# Editing an antibody Fv against YjcF

The target is the putative N-acetyltransferase YjcF from Gammaproteobacteria: MKVLTSDWNSSKAQLSFVRRQVFILELGIDEQDEWDDKDEDAIHFVAFGTTAVPVGVCRLTEDGQISRLAVLPNYRQQGNGTLLLRKAIQVAREMQIRQVYLHAMVDVQIFYQAHGFSTDGRIFMQAGKPHVKMVREI

The starting Fv, numbered sequentially along each chain: VH: QVQLVQSGAEVKKPGASVKVSCKAFGYTFTDIIIHWVRQAPGQGLEWVGWIDGDNGETNYAQKFQGRVTMTRDTSISTAYMELSRLRSDDTAVYYCARWDPDFDSGELKAYWGQGTMVTVSS VL: DIQMTQSPSSVSASVGDRVTIACRASQSIISYINWYQQRPGKAPQLLIYAIDTLASGVPSRFSGSGSGTDFTLTINSLQPEDFATYYCQQANEDTVTFGGGTKLEIK

Folding the sequences together gives this model.
Amino acid sequence: MKVLTSDWNSSKAQLSFVRRQVFILELGIDEQDEWDDKDEDAIHFVAFGTTAVPVGVCRLTEDGQISRLAVLPNYRQQGNGTLLLRKAIQVAREMQIRQVYLHAMVDVQIFYQAHGFSTDGRIFMQAGKPHVKMVREI
Amino acid sequence: QVQLVQSGAEVKKPGASVKVSCKAFGYTFTDIIIHWVRQAPGQGLEWVGWIDGDNGETNYAQKFQGRVTMTRDTSISTAYMELSRLRSDDTAVYYCARWDPDFDSGELKAYWGQGTMVTVSS
Amino acid sequence: DIQMTQSPSSVSASVGDRVTIACRASQSIISYINWYQQRPGKAPQLLIYAIDTLASGVPSRFSGSGSGTDFTLTINSLQPEDFATYYCQQANEDTVTFGGGTKLEIK
């Protein structure tokens, strides 16, 4: 299992494939809510299977936000989410970012807590789903 | 420049074995997965399996379990496919191939060897 | 255990025609679909990956689409060099499956 650190223009097809499967088709997020204008300036991560199928993705923006962490359903519970998250944190440290943050769906808080994230603030609605900000000093 | 170069054509009798080689050029062999695909005359493409250049792990299509063995020699960047107990319907062109994201660009790249004709006849 | 059914098995067409080739997966699962072009006597060449993304150097007259179990390759305004055999390919994490192929012949 290998994680590529990349940019939007190079990996758009791979990133879009995983995001469309997970966020749009599985979770029902509206197409216009999934795509924003932050992608071209962000660092992206793609996890690949042995047949070069992209199985997971993640985004890191310059301000330390980790977002768009998604793993295809059949490849969950195999460490792919952990591998992507750890790679994003490693790159954030290399960029001398001192705190990373994310907006977690409430039902996946436990995953991020296991990786050293703490809740920071109130629950809010985003794309029709409840979220909470979580932060980690790095 | 990425390239896969295969061994030459083979003529074999039924019951024999054949071993086809695939030498990789243009990057680190231990970072790649080599796939094998065959094509009988006038027929479609049939996946045989893959081998990991780094650790030698393999996965074979069920049709070939028990008759195919894939190996590699990292010192010369070469993968091998051996097919045993040959029969006439194993007559095909055997390709090695790599399907891998380009590390610099993230685009999917597909590289194919030139193919090795294996003919099984009496 | 995904099987790919490709249709038609052959098609005759003229230069300038629009051709559509279909590929159907045996199960409705998340499938990574690629398309290959193969000229006689040559190894296959990657044409489209990730359902709808053109490989480098592939002309824009080629397009891919699909979801679920149903995927298509479309060639708009056929050129003489497009007469070849076309294969769809499904891949999951560990295994690969090809469709049976579609031979595109000049009418």

All structures and effects on binding here are computed predictions, not measurements.

## Round 1: heavy tryptophan 50 to glutamine

Problem: What follows from changing heavy tryptophan 50 to glutamine in CDR-H2?

Solution: Predicted binding is reduced relative to the starting design, which remains the incumbent. Heavy Trp50 rests against target Thr50, whereas the variant cannot be placed with confidence. Glutamine probably lacks the broad surface this contact needs.

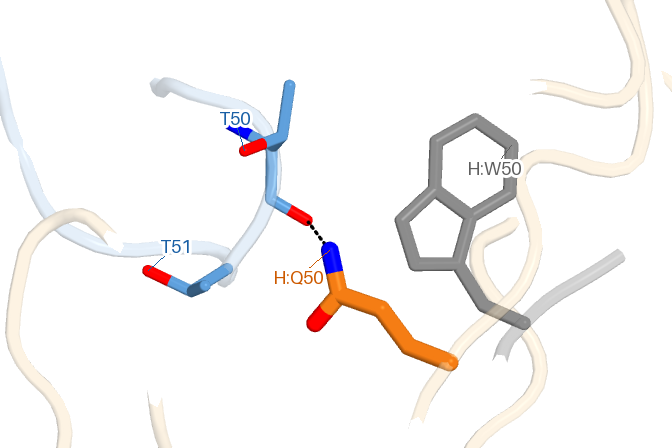
Heavy tryptophan 50 to glutamine, with the old side chain gray, the new one orange and target Thr50 and Thr51 blue. In every panel, a dashed line is a polar contact in that particular model; the text counts only contacts that most of the models share.

## Round 2: light tyrosine 32 to leucine

Problem: How does light tyrosine 32 to leucine fare in CDR-L1?

Solution: The edit is predicted to be deleterious. Light Tyr32 hydrogen-bonds to target Gln14 and lies against Phe17, Val53 and Pro54. The variant's pose is uncertain, but leucine offers neither ring nor hydroxyl, suggesting that hydrophobicity alone is insufficient.

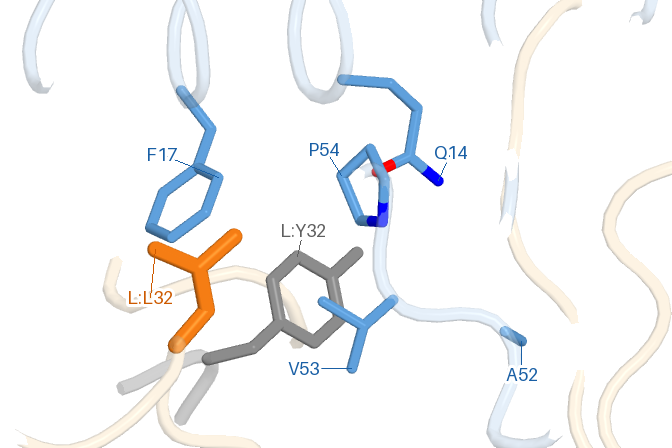
Light tyrosine 32 to leucine, overlaid on the incumbent's pose, with target Gln14, Phe17, Val53 and Pro54.

## Round 3: light threonine 53 to lysine

Problem: In CDR-L2, what does light threonine 53 to lysine do?

Solution: It comes out behind in the prediction. Light Thr53 meets Ala13 on a target helix, and no reliable pose emerges with lysine. A long, charged side chain may be a poor partner for that small, nonpolar residue.

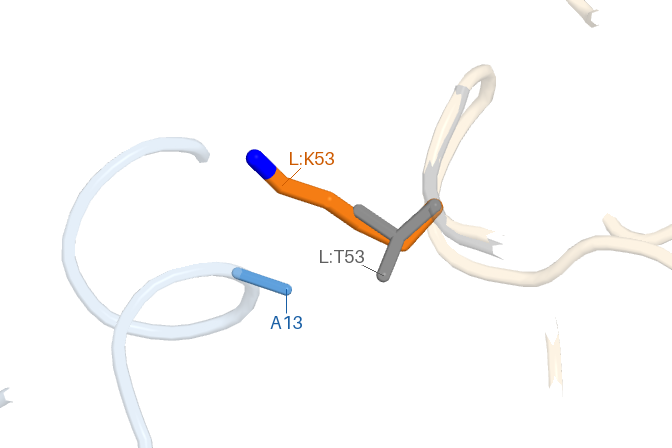
Light threonine 53 to lysine, overlaid on the incumbent's pose, with target Ala13.

## Round 4: light tyrosine 49 to histidine

Problem: What is the effect of a framework edit, light tyrosine 49 to histidine?

Solution: Predicted binding is reduced. Light Tyr49 also leans on target Ala13, despite lying outside the CDRs. Histidine's smaller, more polar ring may cover that spot less well, though the variant's placement is unresolved.

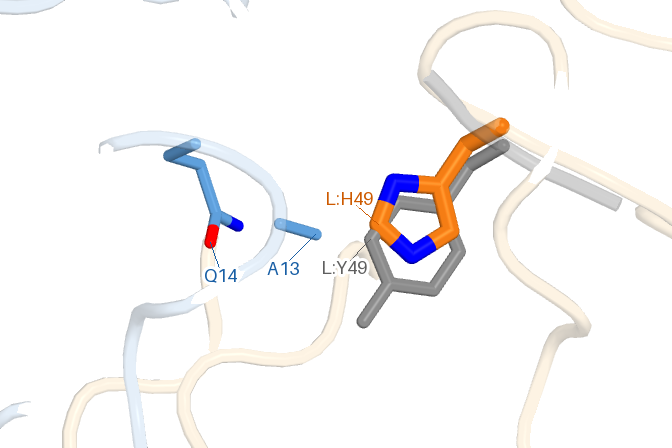
Light tyrosine 49 to histidine, with target Ala13 and Gln14.

## Round 5: heavy glycine 106 to proline

Problem: How does heavy glycine 106 to proline, in CDR-H3, compare with the incumbent?

Solution: The prediction puts it behind. Heavy Gly106 only grazes target Leu4, Ser10, Ser11 and Gln14, and the variant has no dependable pose. Proline adds bulk, restricts the backbone and removes its amide hydrogen, any of which could disturb the loop.

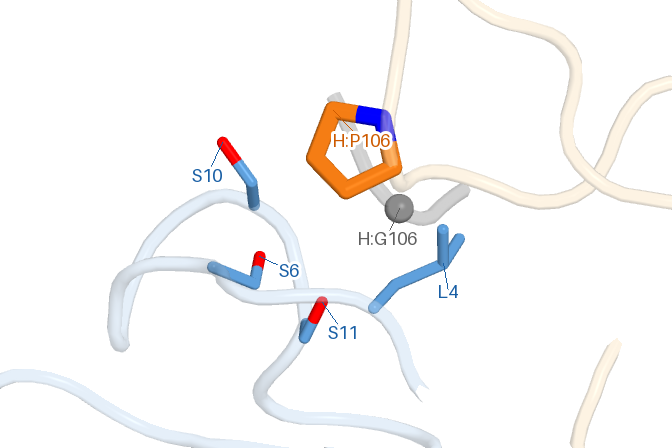
Heavy glycine 106 to proline, with target Leu4, Ser6, Ser10 and Ser11.

## Round 6: light threonine 53 to valine

Problem: What comes of changing light threonine 53 to valine?

Solution: This is predicted to be deleterious. Valine keeps the branched shape that threonine presents to target Ala13 but replaces the hydroxyl with a methyl, and the pose becomes uncertain. Greater hydrophobicity at the same size apparently does not help.

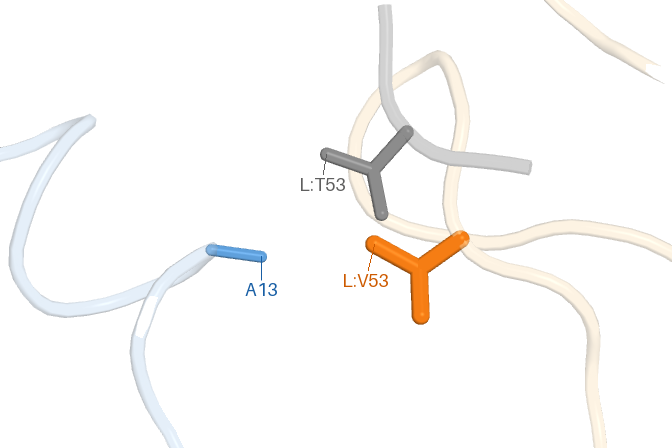
Light threonine 53 to valine, beside target Ala13.

## Round 7: heavy glycine 106 to alanine

Problem: Where does heavy glycine 106 to alanine rank?

Solution: It falls behind in the prediction. Glycine's faint contacts around target Ser10 and Ser11 give way to an unsettled pose. Since both alanine and proline do worse, the loop may need glycine's small size or backbone freedom.

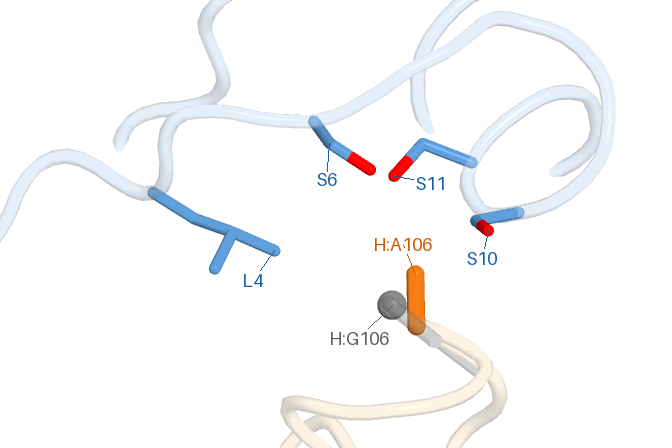
Heavy glycine 106 to alanine, with target Leu4, Ser6, Ser10 and Ser11.

## Round 8: heavy glutamate 107 to asparagine

Problem: What does heavy glutamate 107 to asparagine do in CDR-H3?

Solution: Predicted binding is reduced. Heavy Glu107 hardly reaches target Ser10, and the variant cannot be positioned reliably. The edit removes a negative charge and shortens the side chain, but the contacts do not explain the result.

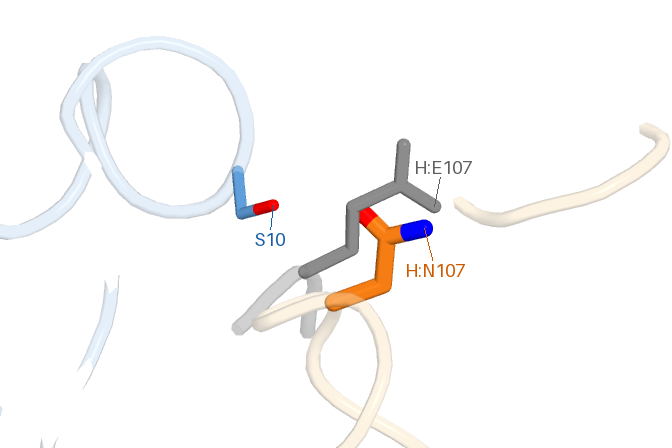
Heavy glutamate 107 to asparagine, near target Ser10.

## Round 9: heavy tryptophan 99 to tyrosine

Problem: How does an aromatic exchange in CDR-H3, heavy tryptophan 99 to tyrosine, turn out?

Solution: It is predicted to be deleterious. Heavy Trp99 merely brushes target Thr51 and Ala52, and the tyrosine variant yields no trustworthy pose. Such slight contact explains little, although the larger ring might support the binder's own loops.

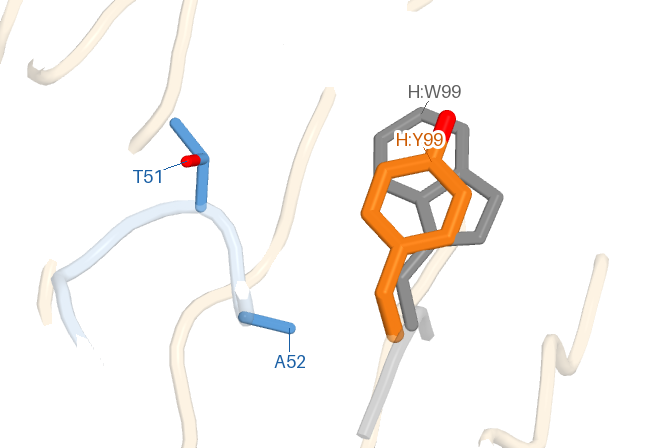
Heavy tryptophan 99 to tyrosine, with target Thr51 and Ala52.

## Round 10: light tyrosine 32 to alanine

Problem: What happens on changing light tyrosine 32 to alanine?

Solution: Predicted binding is reduced. Alanine cannot reproduce tyrosine's hydrogen bond to target Gln14 and offers little surface to Phe17, Val53 and Pro54. The pose is in doubt, and as with leucine, losing the ring and hydroxyl is the likely cause.

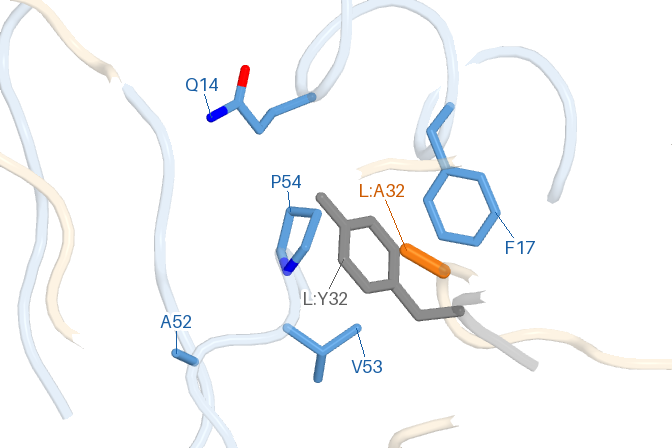
Light tyrosine 32 to alanine, with target Gln14, Phe17, Val53 and Pro54.

## Round 11: light alanine 91 to proline

Problem: In CDR-L3, how does light alanine 91 to proline fare?

Solution: It is predicted to be beneficial, and the variant becomes the incumbent. Light Ala91 only skims target Thr51 and Val53, whereas proline settles against Val53. Its nonpolar ring plausibly suits the valine and may steady the loop.

Elsewhere, light Tyr49 gains contact with target Gln14. The design advances even though light Ile30 loses contact with target Gln21 and Leu72, and heavy Ser105 loses its backbone hydrogen bond to target Ser10.

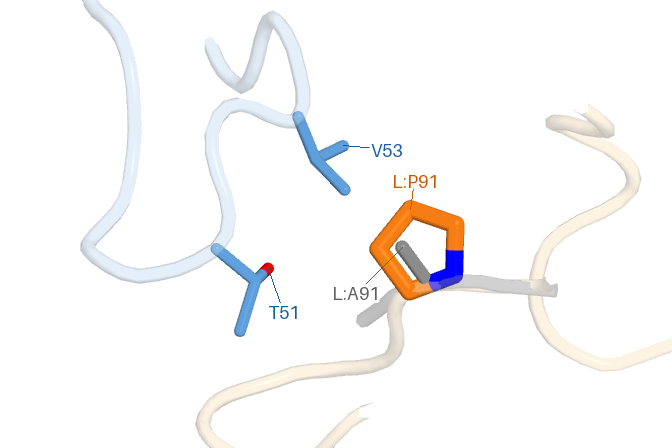
Light alanine 91 to proline, with target Thr51 and Val53.

## Round 12: light asparagine 92 to glycine

Problem: With light Pro91 in place, what does the adjacent edit, light asparagine 92 to glycine, do?

Solution: Predicted binding is essentially unchanged, so the incumbent stays. The backbone of light Asn92 hydrogen-bonds to target Thr51 and Tyr75, and glycine keeps the Thr51 bond. Light Pro91 loses contact with target Val53, while light Ile30 regains target Leu72. The side chain may matter little because this position binds through its backbone.

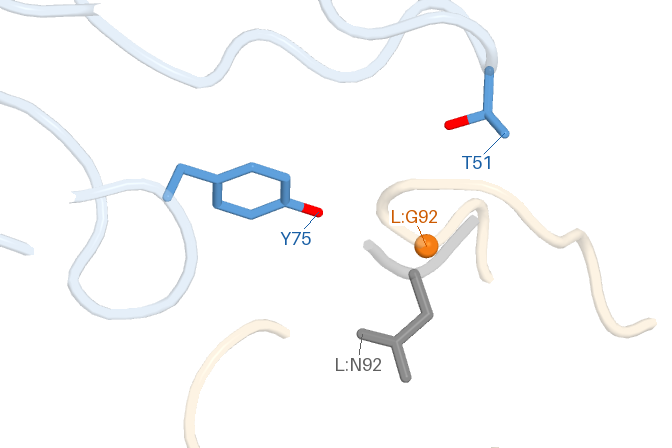
Light asparagine 92 to glycine, with target Thr51 and Tyr75.

## Round 13: light alanine 50 to phenylalanine

Problem: What is the effect of light alanine 50 to phenylalanine in CDR-L2?

Solution: The variant comes out far behind in the prediction. Light Ala50 makes only glancing contact with target Ala13 and Gln14, and phenylalanine leaves the complex without a convincing pose. There is probably too little room beside the helix for a large ring.

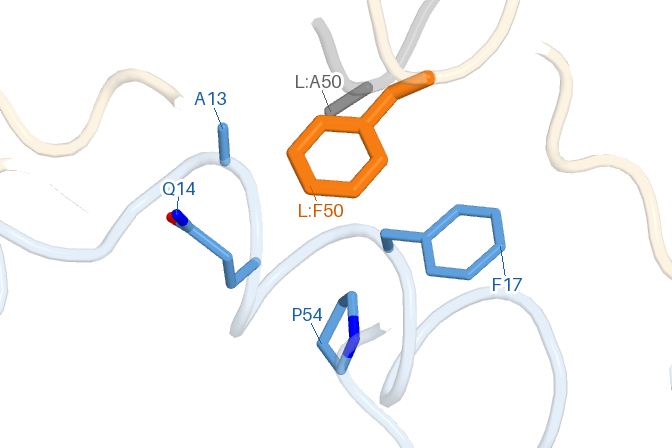
Light alanine 50 to phenylalanine, with target Ala13, Gln14, Phe17 and Pro54.

## Round 14: light threonine 53 to alanine

Problem: How does light threonine 53 to alanine compare with the incumbent?

Solution: Predicted binding is greatly improved, and the edit joins light Pro91 in a new incumbent. Alanine itself retains little of threonine's contact with target Ala13. However, light Tyr49 gains packing against Ala13, and the backbones of heavy Ser105 and Gly106 form hydrogen bonds to target Ser11 and Gln14, respectively.

A smaller side chain may let the helix seat better against both chains. That would also fit the losses with lysine and valine, although those variants lack light Pro91.

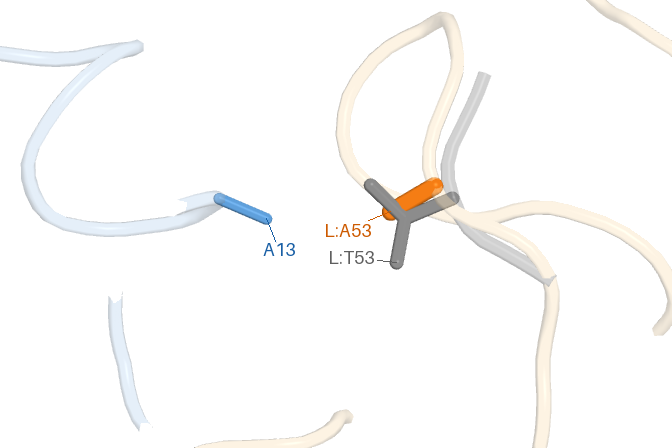
Light threonine 53 to alanine, beside target Ala13.

## Round 15: heavy serine 105 to leucine

Problem: What follows from heavy serine 105 to leucine in CDR-H3?

Solution: The edit is predicted to be strongly deleterious and is dropped. Serine's backbone hydrogen-bonds to target Ser11, whereas leucine scarcely meets Ser10 and Ser11. Heavy Gly106 also loses its bond to target Gln14, and a new one from light Glu93 to target Asn74 does not compensate. The bulkier side chain probably shifts the loop off the helix.

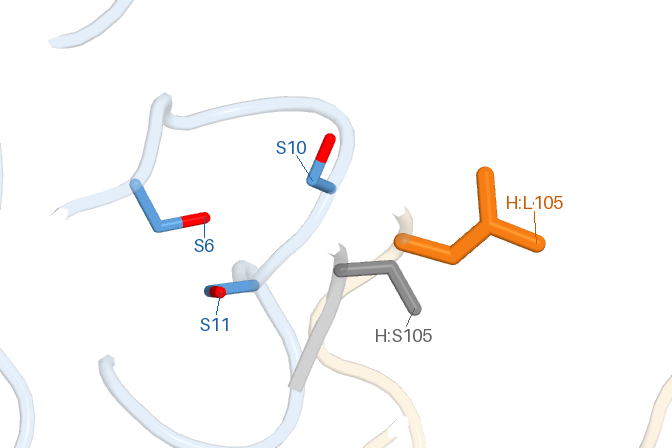
Heavy serine 105 to leucine, with target Ser6, Ser10 and Ser11.

## Round 16: light tyrosine 32 to tryptophan

Problem: Where does light tyrosine 32 to tryptophan rank?

Solution: Predicted binding is sharply reduced, and the incumbent stands. Tryptophan still covers target Phe17, Val53 and Pro54, but touches Gln14 without tyrosine's hydrogen bond. Heavy Ser105 loses its bond to target Ser11, and light Ile30 and Tyr49 part from target Tyr75 and Ala13, respectively.

New hydrogen bonds, from heavy His35 to the backbone of target Thr50 and from light Glu93 to target Asn74, do not offset this. Taken with leucine and alanine, the result suggests that this site needs tyrosine's combination of ring size and hydroxyl.

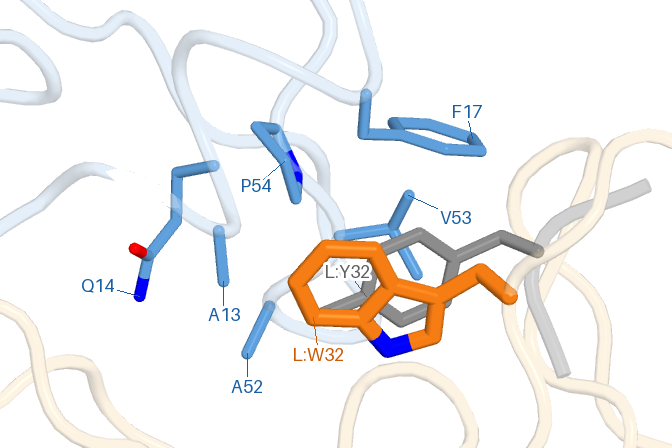
Light tyrosine 32 to tryptophan, with target Gln14, Phe17, Val53 and Pro54.

## Round 17: heavy phenylalanine 103 to glutamate

Problem: What does heavy phenylalanine 103 to glutamate do in CDR-H3?

Solution: It is predicted to be about neutral and is not carried forward. Heavy Phe103 lies against target Lys2 on a strand. Glutamate forms no modelled salt bridge with that lysine and only grazes Leu4, while heavy Ser105 gains contact with target Ser10. The aromatic contact appears dispensable or readily offset.

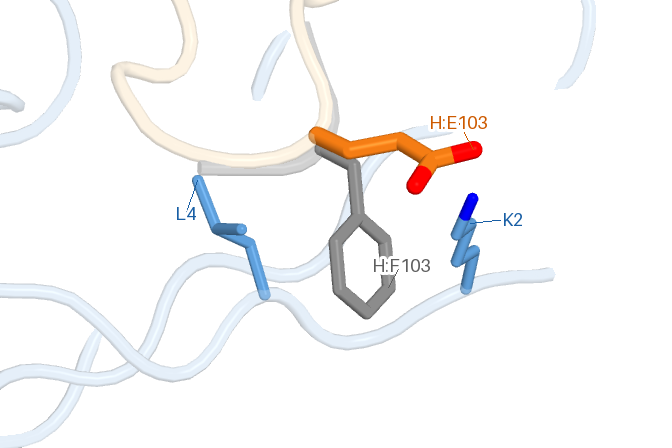
Heavy phenylalanine 103 to glutamate, with target Lys2 and Leu4.

## Light alanine 91 to proline with light threonine 53 to alanine

The best design, from round 14, carries these two edits. It comes out far ahead of the start in the prediction, with moderate confidence in its modelled interface.

Its sequence: VH: QVQLVQSGAEVKKPGASVKVSCKAFGYTFTDIIIHWVRQAPGQGLEWVGWIDGDNGETNYAQKFQGRVTMTRDTSISTAYMELSRLRSDDTAVYYCARWDPDFDSGELKAYWGQGTMVTVSS VL: DIQMTQSPSSVSASVGDRVTIACRASQSIISYINWYQQRPGKAPQLLIYAIDALASGVPSRFSGSGSGTDFTLTINSLQPEDFATYYCQQPNEDTVTFGGGTKLEIK

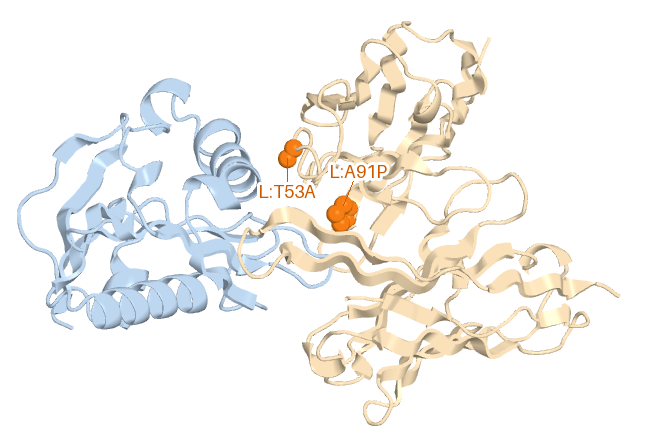
The whole final complex, target pale blue and binder pale orange, with light Ala53 and Pro91 as orange spheres.

## What the predictions favor against YjcF

The predictions favor tyrosine at light 32, where one side chain hydrogen-bonds to target Gln14 and covers Phe17, Val53 and Pro54. Light Ile30 and Ile51 add nonpolar contact with Phe17, though neither is varied here. Beside target Ala13 and Gln14, the preferred arrangement is light Tyr49 with small alanines at light 50 and 53. Compact heavy Ser105 and Gly106 reach the same helical region through backbone hydrogen bonds.

Along the target loop from Thr50 to Pro54, the predictions favor the broad ring of heavy Trp50 against Thr50 and light Pro91 against Val53. Light Val96 and the backbone of light Asn92 engage target Thr51, while light Glu93 reaches target Tyr75 and Gln78. Heavy Trp99 and Glu107 are worth keeping, for reasons the contacts leave unclear. Light 92 tolerates glycine and heavy 103 tolerates glutamate.

For predicted binding, the edits to avoid are replacements of light Tyr32, smaller and more polar residues at heavy 50 or light 49, and added bulk at light 50, light 53, heavy 105 or heavy 106.